Researcher: The target is an ArnR1-like winged helix-turn-helix domain-containing protein from Nitrososphaeria.

Target sequence: MADRRRFSVEYTMFSILEYMNALRQPVSKYHITTKVPGISSQRPDRISQIVDMLEKNGYVEALQTANVTYYQISQKGRDAYNRWIKEFLDFMRSL

Starting binder: SMDNYYKYLMKLFEGNGDELRFGIEGILYFIIKLAENPKFSKEQWRELFKKFAEWLAKRYGLSPEVVEALEEFFEELVEEMEDQ

Backbone model:
């Protein structure tokens, strides 16, 4: 993709949710910025803003500790991810 | 443009909530990952996106104005891609 600005937002959101759905455990923002496949070349502050957007929309949950905020996928996020796969497969069958 | 993309997403999801928006964008995510391997030509992308817009319109009952916005957005995506 020569210009990734719009896909970078959507790709980042879905990449994070796909990764967190597979992990099923809380992770820090630092972990997200460094370990999620396909997005580690992006600026950490941009990834952080997208994590905040996912939290504001209820797709991830923040878990506060004394030193670090951890994040995990919510049930709403898991249900959305599973629906995306189902909808994608439905579209592919219609071709 | 980017502003047009966000404007049309907001219009598309008006009254339908965040789940419908994420549903459409989630399908788009998988479509793009699929077509990157193997690499599609621009014409193959246009045909796929035309079918996707038609499918979305039927499945979600989209108005002609929203469909036109989606088609404009999809054409912008195609123009950003490498020729094959």
């Amino acid at each position: 993709m020569a210009d990734r600005r719009r896909f970078s937002v959507e790709y980042t959101m879905f990449s994070i949710l796909e990764y967190m759905n597979a992990l099923r455990q809380p992770v820090s923002k630092y972990h997200i910025t460094t370990k999620v496949p396909g997005i580690s070349s992006q600026r950490p502050d941009r990834i952080s803003q997208i994590v905040d957007m996912l939290e504001k929309n209820g797709y991830v949950e923040a878990l506060q500790t004394a030193n670090v905020t951890y994040y995990q996928i919510s049930q709403k996020g898991r249900d959305a991810y599973n629906r995306w796969i189902k909808e994608f497969l439905d579209f592919m069958r219609s071709l | 443009s980017m502003d047009n993309y966000y404007k049309y997403l907001m219009k598309l999801f008006e009254g339908n909530g965040d789940e419908l928006r994420f549903g459409i964008e989630g399908i788009l995510y998988f479509i793009i990952k699929l077509a990157e391997n193997p690499k599609f030509s621009k014409e193959q992308w246009r045909e796929l996106f035309k079918k996707f817009a038609e499918w979305l319109a039927k499945r979600y009952g989209l108005s002609p104005e929203v469909v036109e916005a989606l088609e404009e957005f999809f054409e912008e995506l195609v123009e950003e891609m490498e020729d094959q």

Modeller: All structures and binding effects here are computed predictions, not laboratory measurements.

Researcher: If we make Y5F in the first round, do we lose affinity?

Modeller: No, predicted affinity is kept. Neither Tyr5 nor Phe5, in binder helix 1, steadily touches the target, so the hydroxyl seems dispensable. The starting design stays the running best.

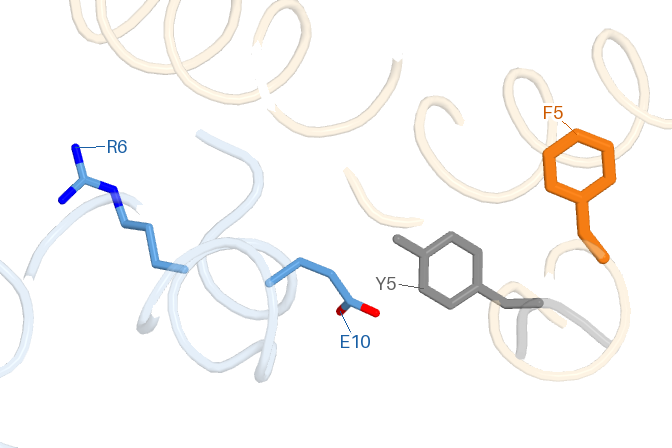
Y5F near target Arg6 and Glu10, with the old side chain gray, the new one orange and target residues blue. In every panel, a dashed line is a polar contact in that particular model; the discussion ignores those that don't recur across predictions.

Researcher: Does L20D+F30N improve on the running best?

Modeller: No, predicted binding declines sharply, with no reliable pose. In binder helix 2, Leu20 has no steady target contact, but Phe30 rests against target Tyr81, Trp84, Ile85 and Phe88. Small, polar asparagine probably suits that hydrophobic patch poorly, though Asp20 may also contribute.

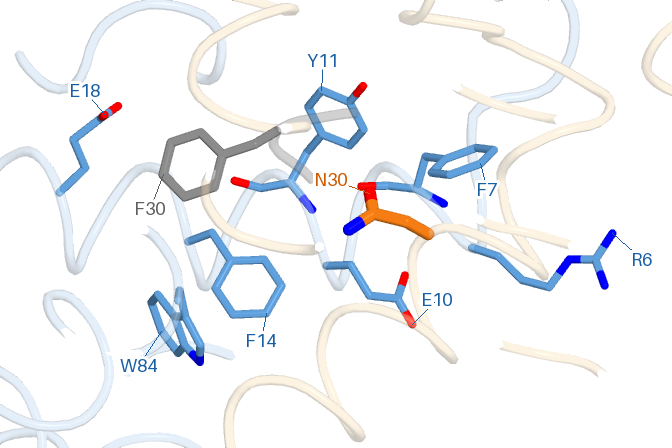
F30N laid onto the earlier pose, with target residues including Phe14 and Trp84.

Researcher: How does D18E change affinity?

Modeller: It probably leaves it unchanged. Binder Asp18, in helix 2, only grazes target Asn57, and the longer glutamate finds no lasting partner.

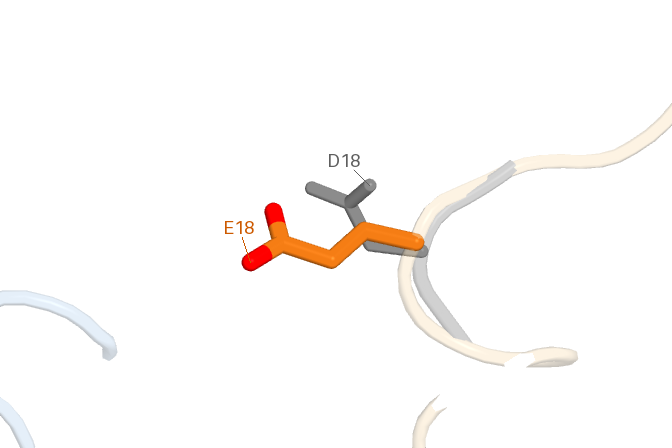
D18E with the old binder laid onto the new pose and no target residue close enough to draw.

Researcher: Would D18T+L77V be preferred over the running best?

Modeller: No, neither is predicted to bind better. Binder Thr18 makes no steady contact, while Val77 in helix 4 meets target Phe7 as leucine does. The pose shifts, but a smaller hydrophobic residue seems adequate there.

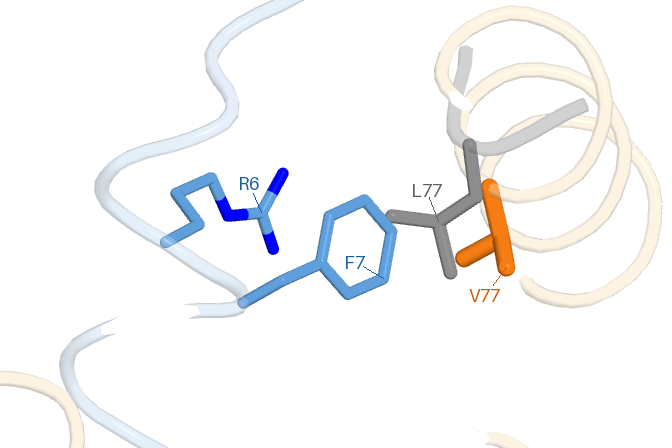
L77V beside target Arg6 and Phe7.

Researcher: Should I prioritize S1Q+E80K?

Modeller: No, predicted binding falls. Binder position 1 has no steady contact either way. In helix 4, Lys80 removes a like-charge pairing with target Asp3 but grazes positively charged target Arg6. That may be the cost, though the mutations are not separated.

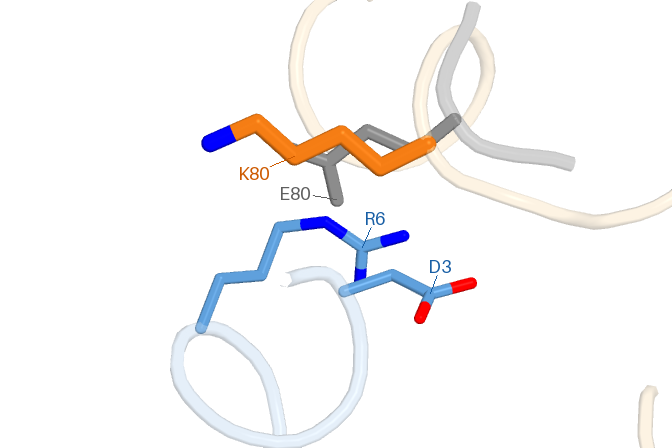
E80K with target Asp3 and Arg6.

Researcher: If we make E25Q+M81L, do we lose affinity?

Modeller: No, it holds in the prediction. Gln25 in binder helix 2 keeps its packing against target Glu10 and Phe14 without the charge repulsion from Glu10. Binder loop residue 81 trades packing on target Met1 for a glancing contact with Arg6. The effects may be small or may cancel.

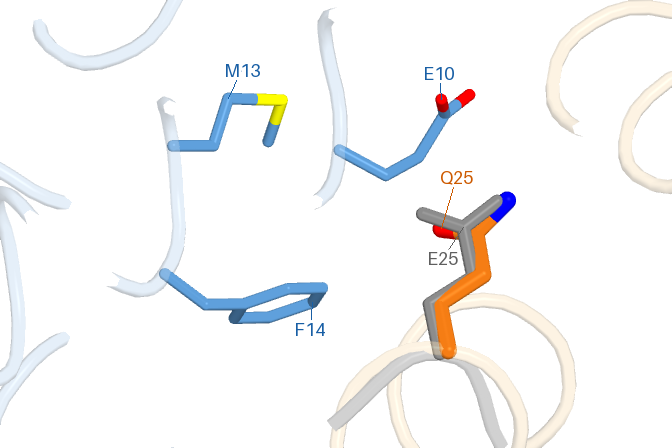
E25Q with target Glu10, Met13 and Phe14.

Researcher: Does Y60G bind better than the running best?

Modeller: No, predicted binding drops steeply, and no dependable pose emerges. Tyr60 in binder helix 3 hydrogen-bonds to target Glu87. Glycine removes that bond and may also destabilize the helix.

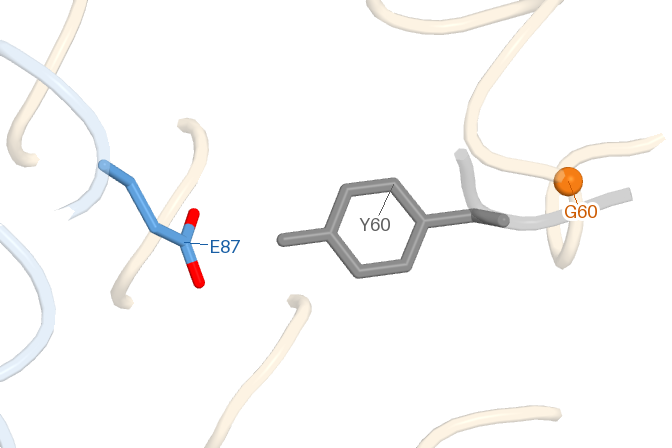
Y60G beside target Glu87.

Researcher: How does F22M+L48A change affinity?

Modeller: It probably lowers it greatly, and the pose becomes uncertain. Phe22 in binder helix 2 contacts target Met13, Tyr59 and Trp84, while Leu48 in helix 3 contacts target Phe91 and Leu95. Both hydrophobic sites change at once, so this round cannot assign the loss.

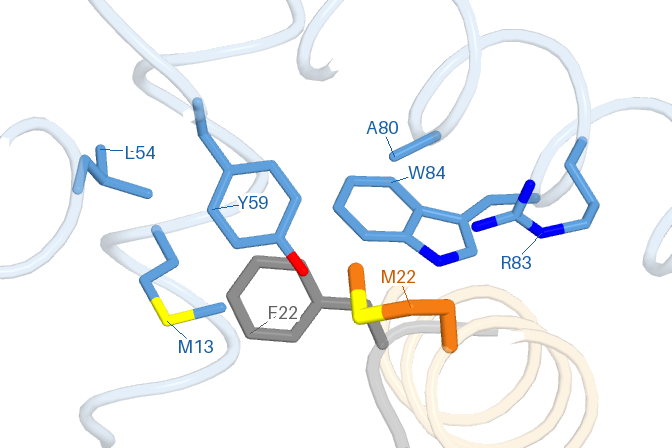
F22M with target residues including Met13, Tyr59 and Trp84.

Researcher: Would E19M+K33F be preferred?

Modeller: No, the running best is predicted to bind far better, and the variant lacks a convincing pose. In binder helix 2, Glu19 brushes target Arg83, while Lys33 lies against target Tyr11 and forms a salt bridge with target Glu18. Losing that bridge is a plausible cause, but both charges disappear together.

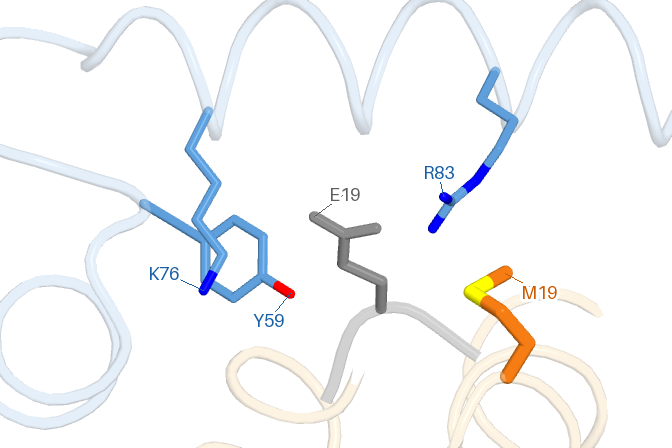
E19M laid onto the earlier pose, with target Tyr59, Lys76 and Arg83.

Researcher: Should I prioritize D18E+F22M?

Modeller: Yes, predicted binding rises, and this becomes the running best. Binder Glu18 has no steady contact. Met22 keeps target Met13 and picks up Phe14, giving up Tyr59 and Trp84. Elsewhere, binder Tyr6 gains a hydrogen bond to target Glu10, and binder Glu25 a salt bridge to target Arg5. Since D18E alone is neutral, flexible methionine likely helps, which also casts suspicion on L48A in the earlier pair.

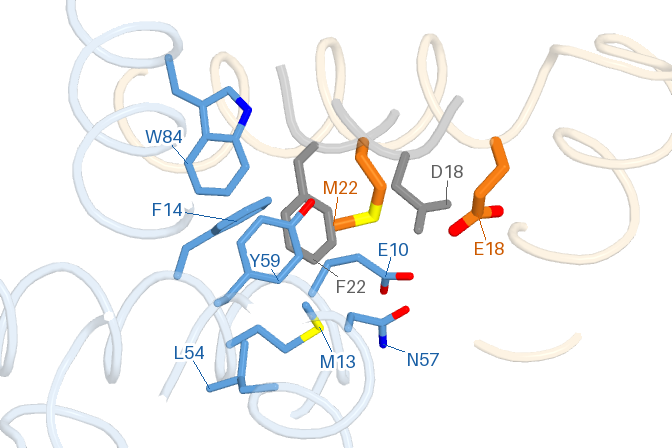
D18E+F22M with target residues including Met13, Phe14, Tyr59 and Trp84.

Researcher: If we make E25D+F30L, do we lose affinity?

Modeller: Yes, predicted affinity falls. The shorter binder Asp25 loses the bridge to target Arg5 yet stays near the like charge of target Glu10. Binder Leu30 keeps target Trp84, Ile85 and Phe88 but misses Tyr81. Either change could be responsible.

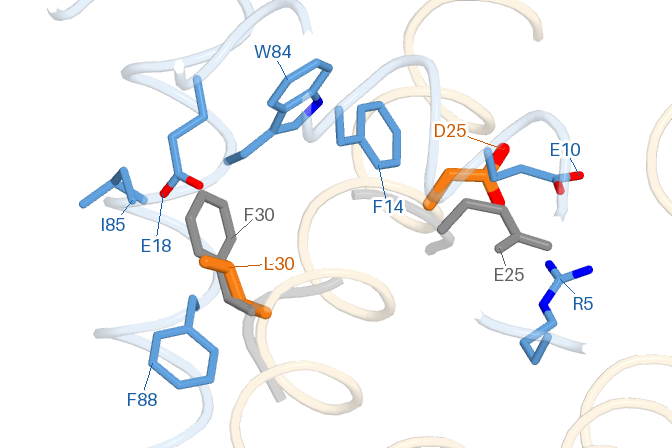
E25D+F30L with target residues including Arg5, Glu10, Trp84 and Phe88.

Researcher: Does R59M improve on the running best?

Modeller: No, modelled binding declines. Arg59 in binder helix 3 forms salt bridges with target Glu87 and Asp90, whereas neutral methionine holds no steady contact. This acidic spot appears to want a positive charge.

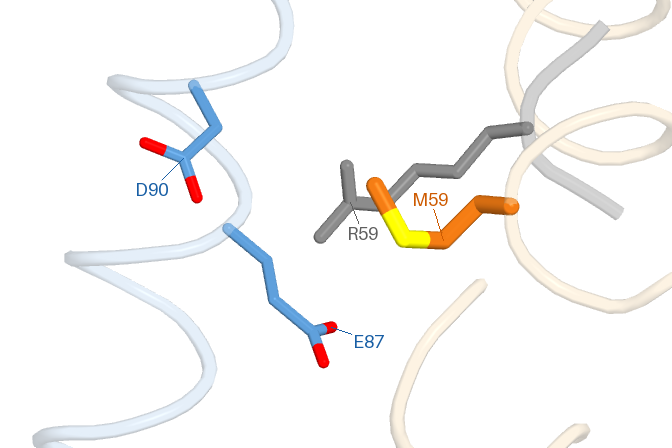
R59M with target Glu87 and Asp90.

Researcher: How does F30L alone change affinity?

Modeller: It probably lowers it. Binder Leu30 keeps target Ile85 and Phe88 and adds Phe14, but loses Tyr81 and Trp84. Hydrophobicity alone seems insufficient where a broad ring can span the aromatic patch.

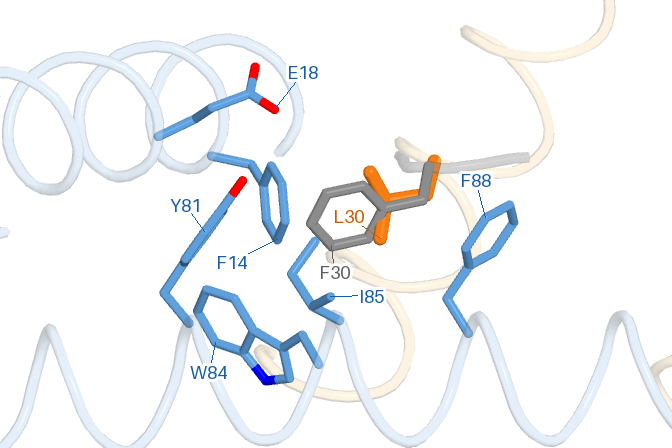
F30L with target residues including Phe14, Tyr81, Trp84, Ile85 and Phe88.

Researcher: Would I27Q be preferred over the running best?

Modeller: Yes, it is predicted to bind better and is carried forward. Ile27 in binder helix 2 packs against target Glu87 and Phe88, whereas Gln27 only skims those and Trp84. Binder Met22 regains target Tyr59, but several polar contacts vanish. A polar residue may suit the neighboring glutamate, though the contacts do not clearly explain the gain.

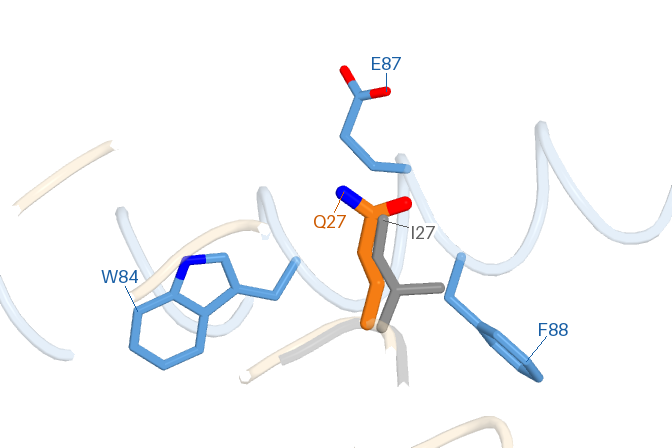
I27Q with target Trp84, Glu87 and Phe88.

Researcher: Should I prioritize Y29F?

Modeller: No, predicted binding falls sharply. Phe29 in binder helix 2 still sits against target Tyr11, Phe14 and Ser15, but lacks tyrosine's hydrogen bond to target Glu18. With the packing preserved, the hydroxyl looks essential.

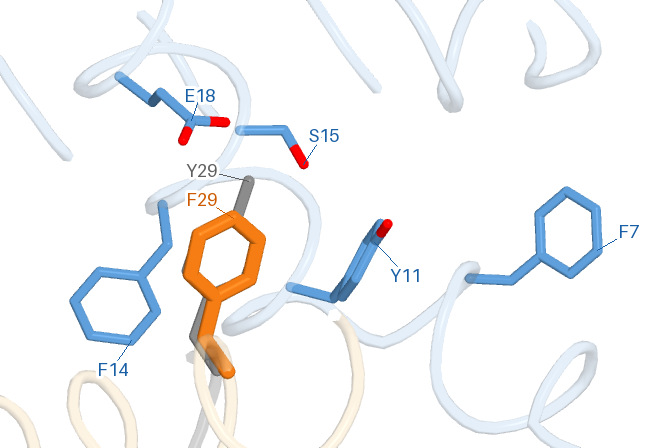
Y29F with target Phe7, Tyr11, Phe14, Ser15 and Glu18.

Researcher: If we make E25Q+E36F, do we lose affinity?

Modeller: No, we gain a great deal in the prediction, giving a new running best. In binder helix 2, Phe36 swaps glutamate's hydrogen bond to target Tyr11 for packing against target Met1, Ala2, Arg4, Phe7 and Tyr11. Binder Gln25 sheds the repulsion from target Glu10 and contacts Phe14. Binder Met2 and Tyr6 also settle against target Phe7. The new ring is the likelier driver, but neither mutation is tested alone.

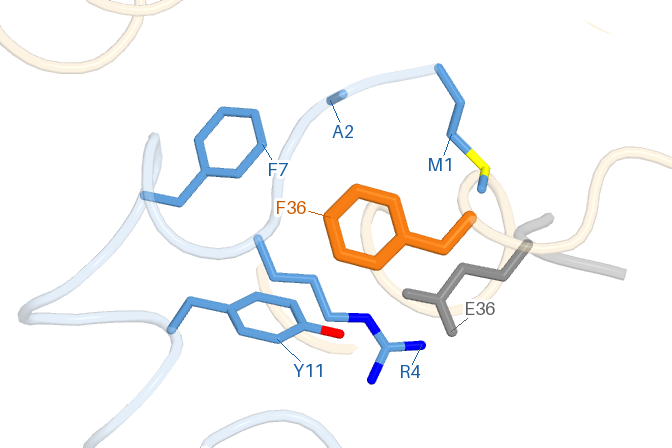
E36F with target Met1, Ala2, Arg4, Phe7 and Tyr11.

Researcher: Does M2W+F36W improve on the running best?

Modeller: No, predicted binding declines steeply. Trp2 in binder helix 1 meets target Arg5 instead of Phe7, and binder Trp36 retains only target Met1 and Tyr11. Both leave Phe7, suggesting that one or both are too bulky.

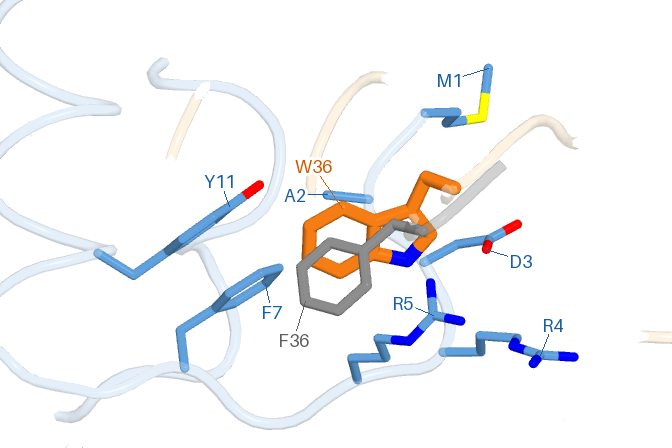
F36W with target residues including Met1, Arg4, Phe7 and Tyr11.

Researcher: How does L48V change affinity?

Modeller: It probably lowers it greatly. Binder Leu48 packs against target Phe91, while the shorter valine hardly reaches Phe91 or Leu95. Together with the earlier alanine variant, this suggests that leucine's length matters, for the interface or the binder's own fold.

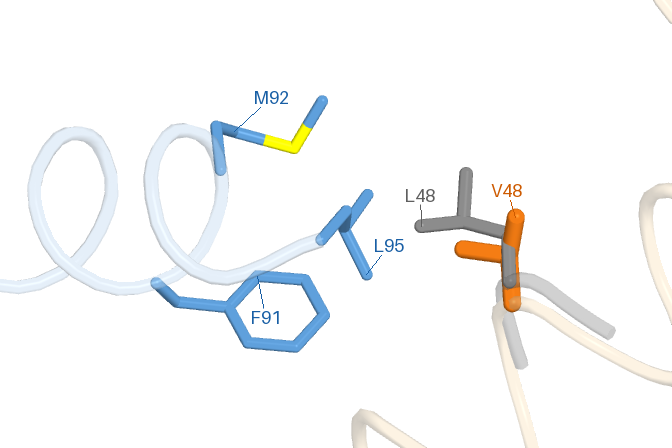
L48V with target Phe91, Met92 and Leu95.

Researcher: Would Y29F+E80K be preferred?

Modeller: No, the running best is predicted to bind far better. Binder residue 29 loses its hydrogen bond to target Glu18, and binder residue 80 its salt bridge to target Arg6. The pose shifts, leaving Phe29 against target Phe88 and Met92, and Lys80 just grazing Leu95. Y29F alone is already costly, so the share due to E80K is unclear.

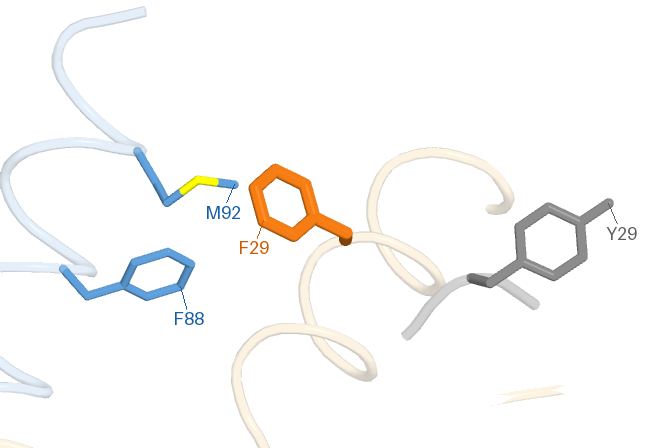
Y29F with the old binder laid onto the new pose, beside target Phe88 and Met92.

Researcher: Which design is best overall?

Modeller: The one carrying D18E+F22M+E25Q+I27Q+E36F, predicted to bind far better than the start, with a confidently modelled interface.

Final binder: SMDNYYKYLMKLFEGNGEELRMGIQGQLYFIIKLAFNPKFSKEQWRELFKKFAEWLAKRYGLSPEVVEALEEFFEELVEEMEDQ

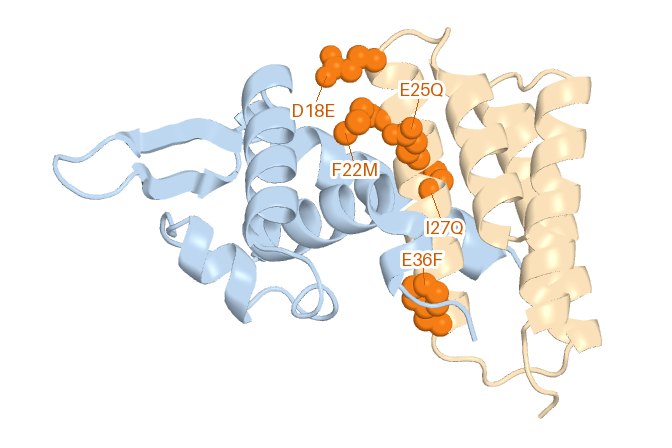
The final complex, with the target pale blue, the binder pale orange and side chains that differ from the start as orange spheres.

Researcher: What does this target want from a binder?

Modeller: The predictions favor well-fitted hydrophobic side chains, mostly along binder helix 2. Binder Phe30 covers target Tyr81, Trp84, Ile85 and Phe88, binder Phe36 covers target Phe7 and Tyr11, and binder Leu48 reaches target Phe91. The favored combinations also put flexible binder Met22 beside target Met13 and Phe14, and neutral binder Gln25 beside target Glu10.

They also favor polar partners for the target's acidic residues: binder Tyr29 and probably Lys33 for target Glu18, and binder Arg59 and Tyr60 for target Glu87. Binder position 27 prefers glutamine to isoleucine, and in the final model it hydrogen-bonds to the backbone of target Trp84.

On the binder, the predictions argue against shrinking residues 30, 48 or 60, or removing Tyr29's hydroxyl or Arg59's charge. With less certainty, since those mutations come in pairs, they also disfavor tryptophan at 2 and 36 and lysine at 80, near target Arg6.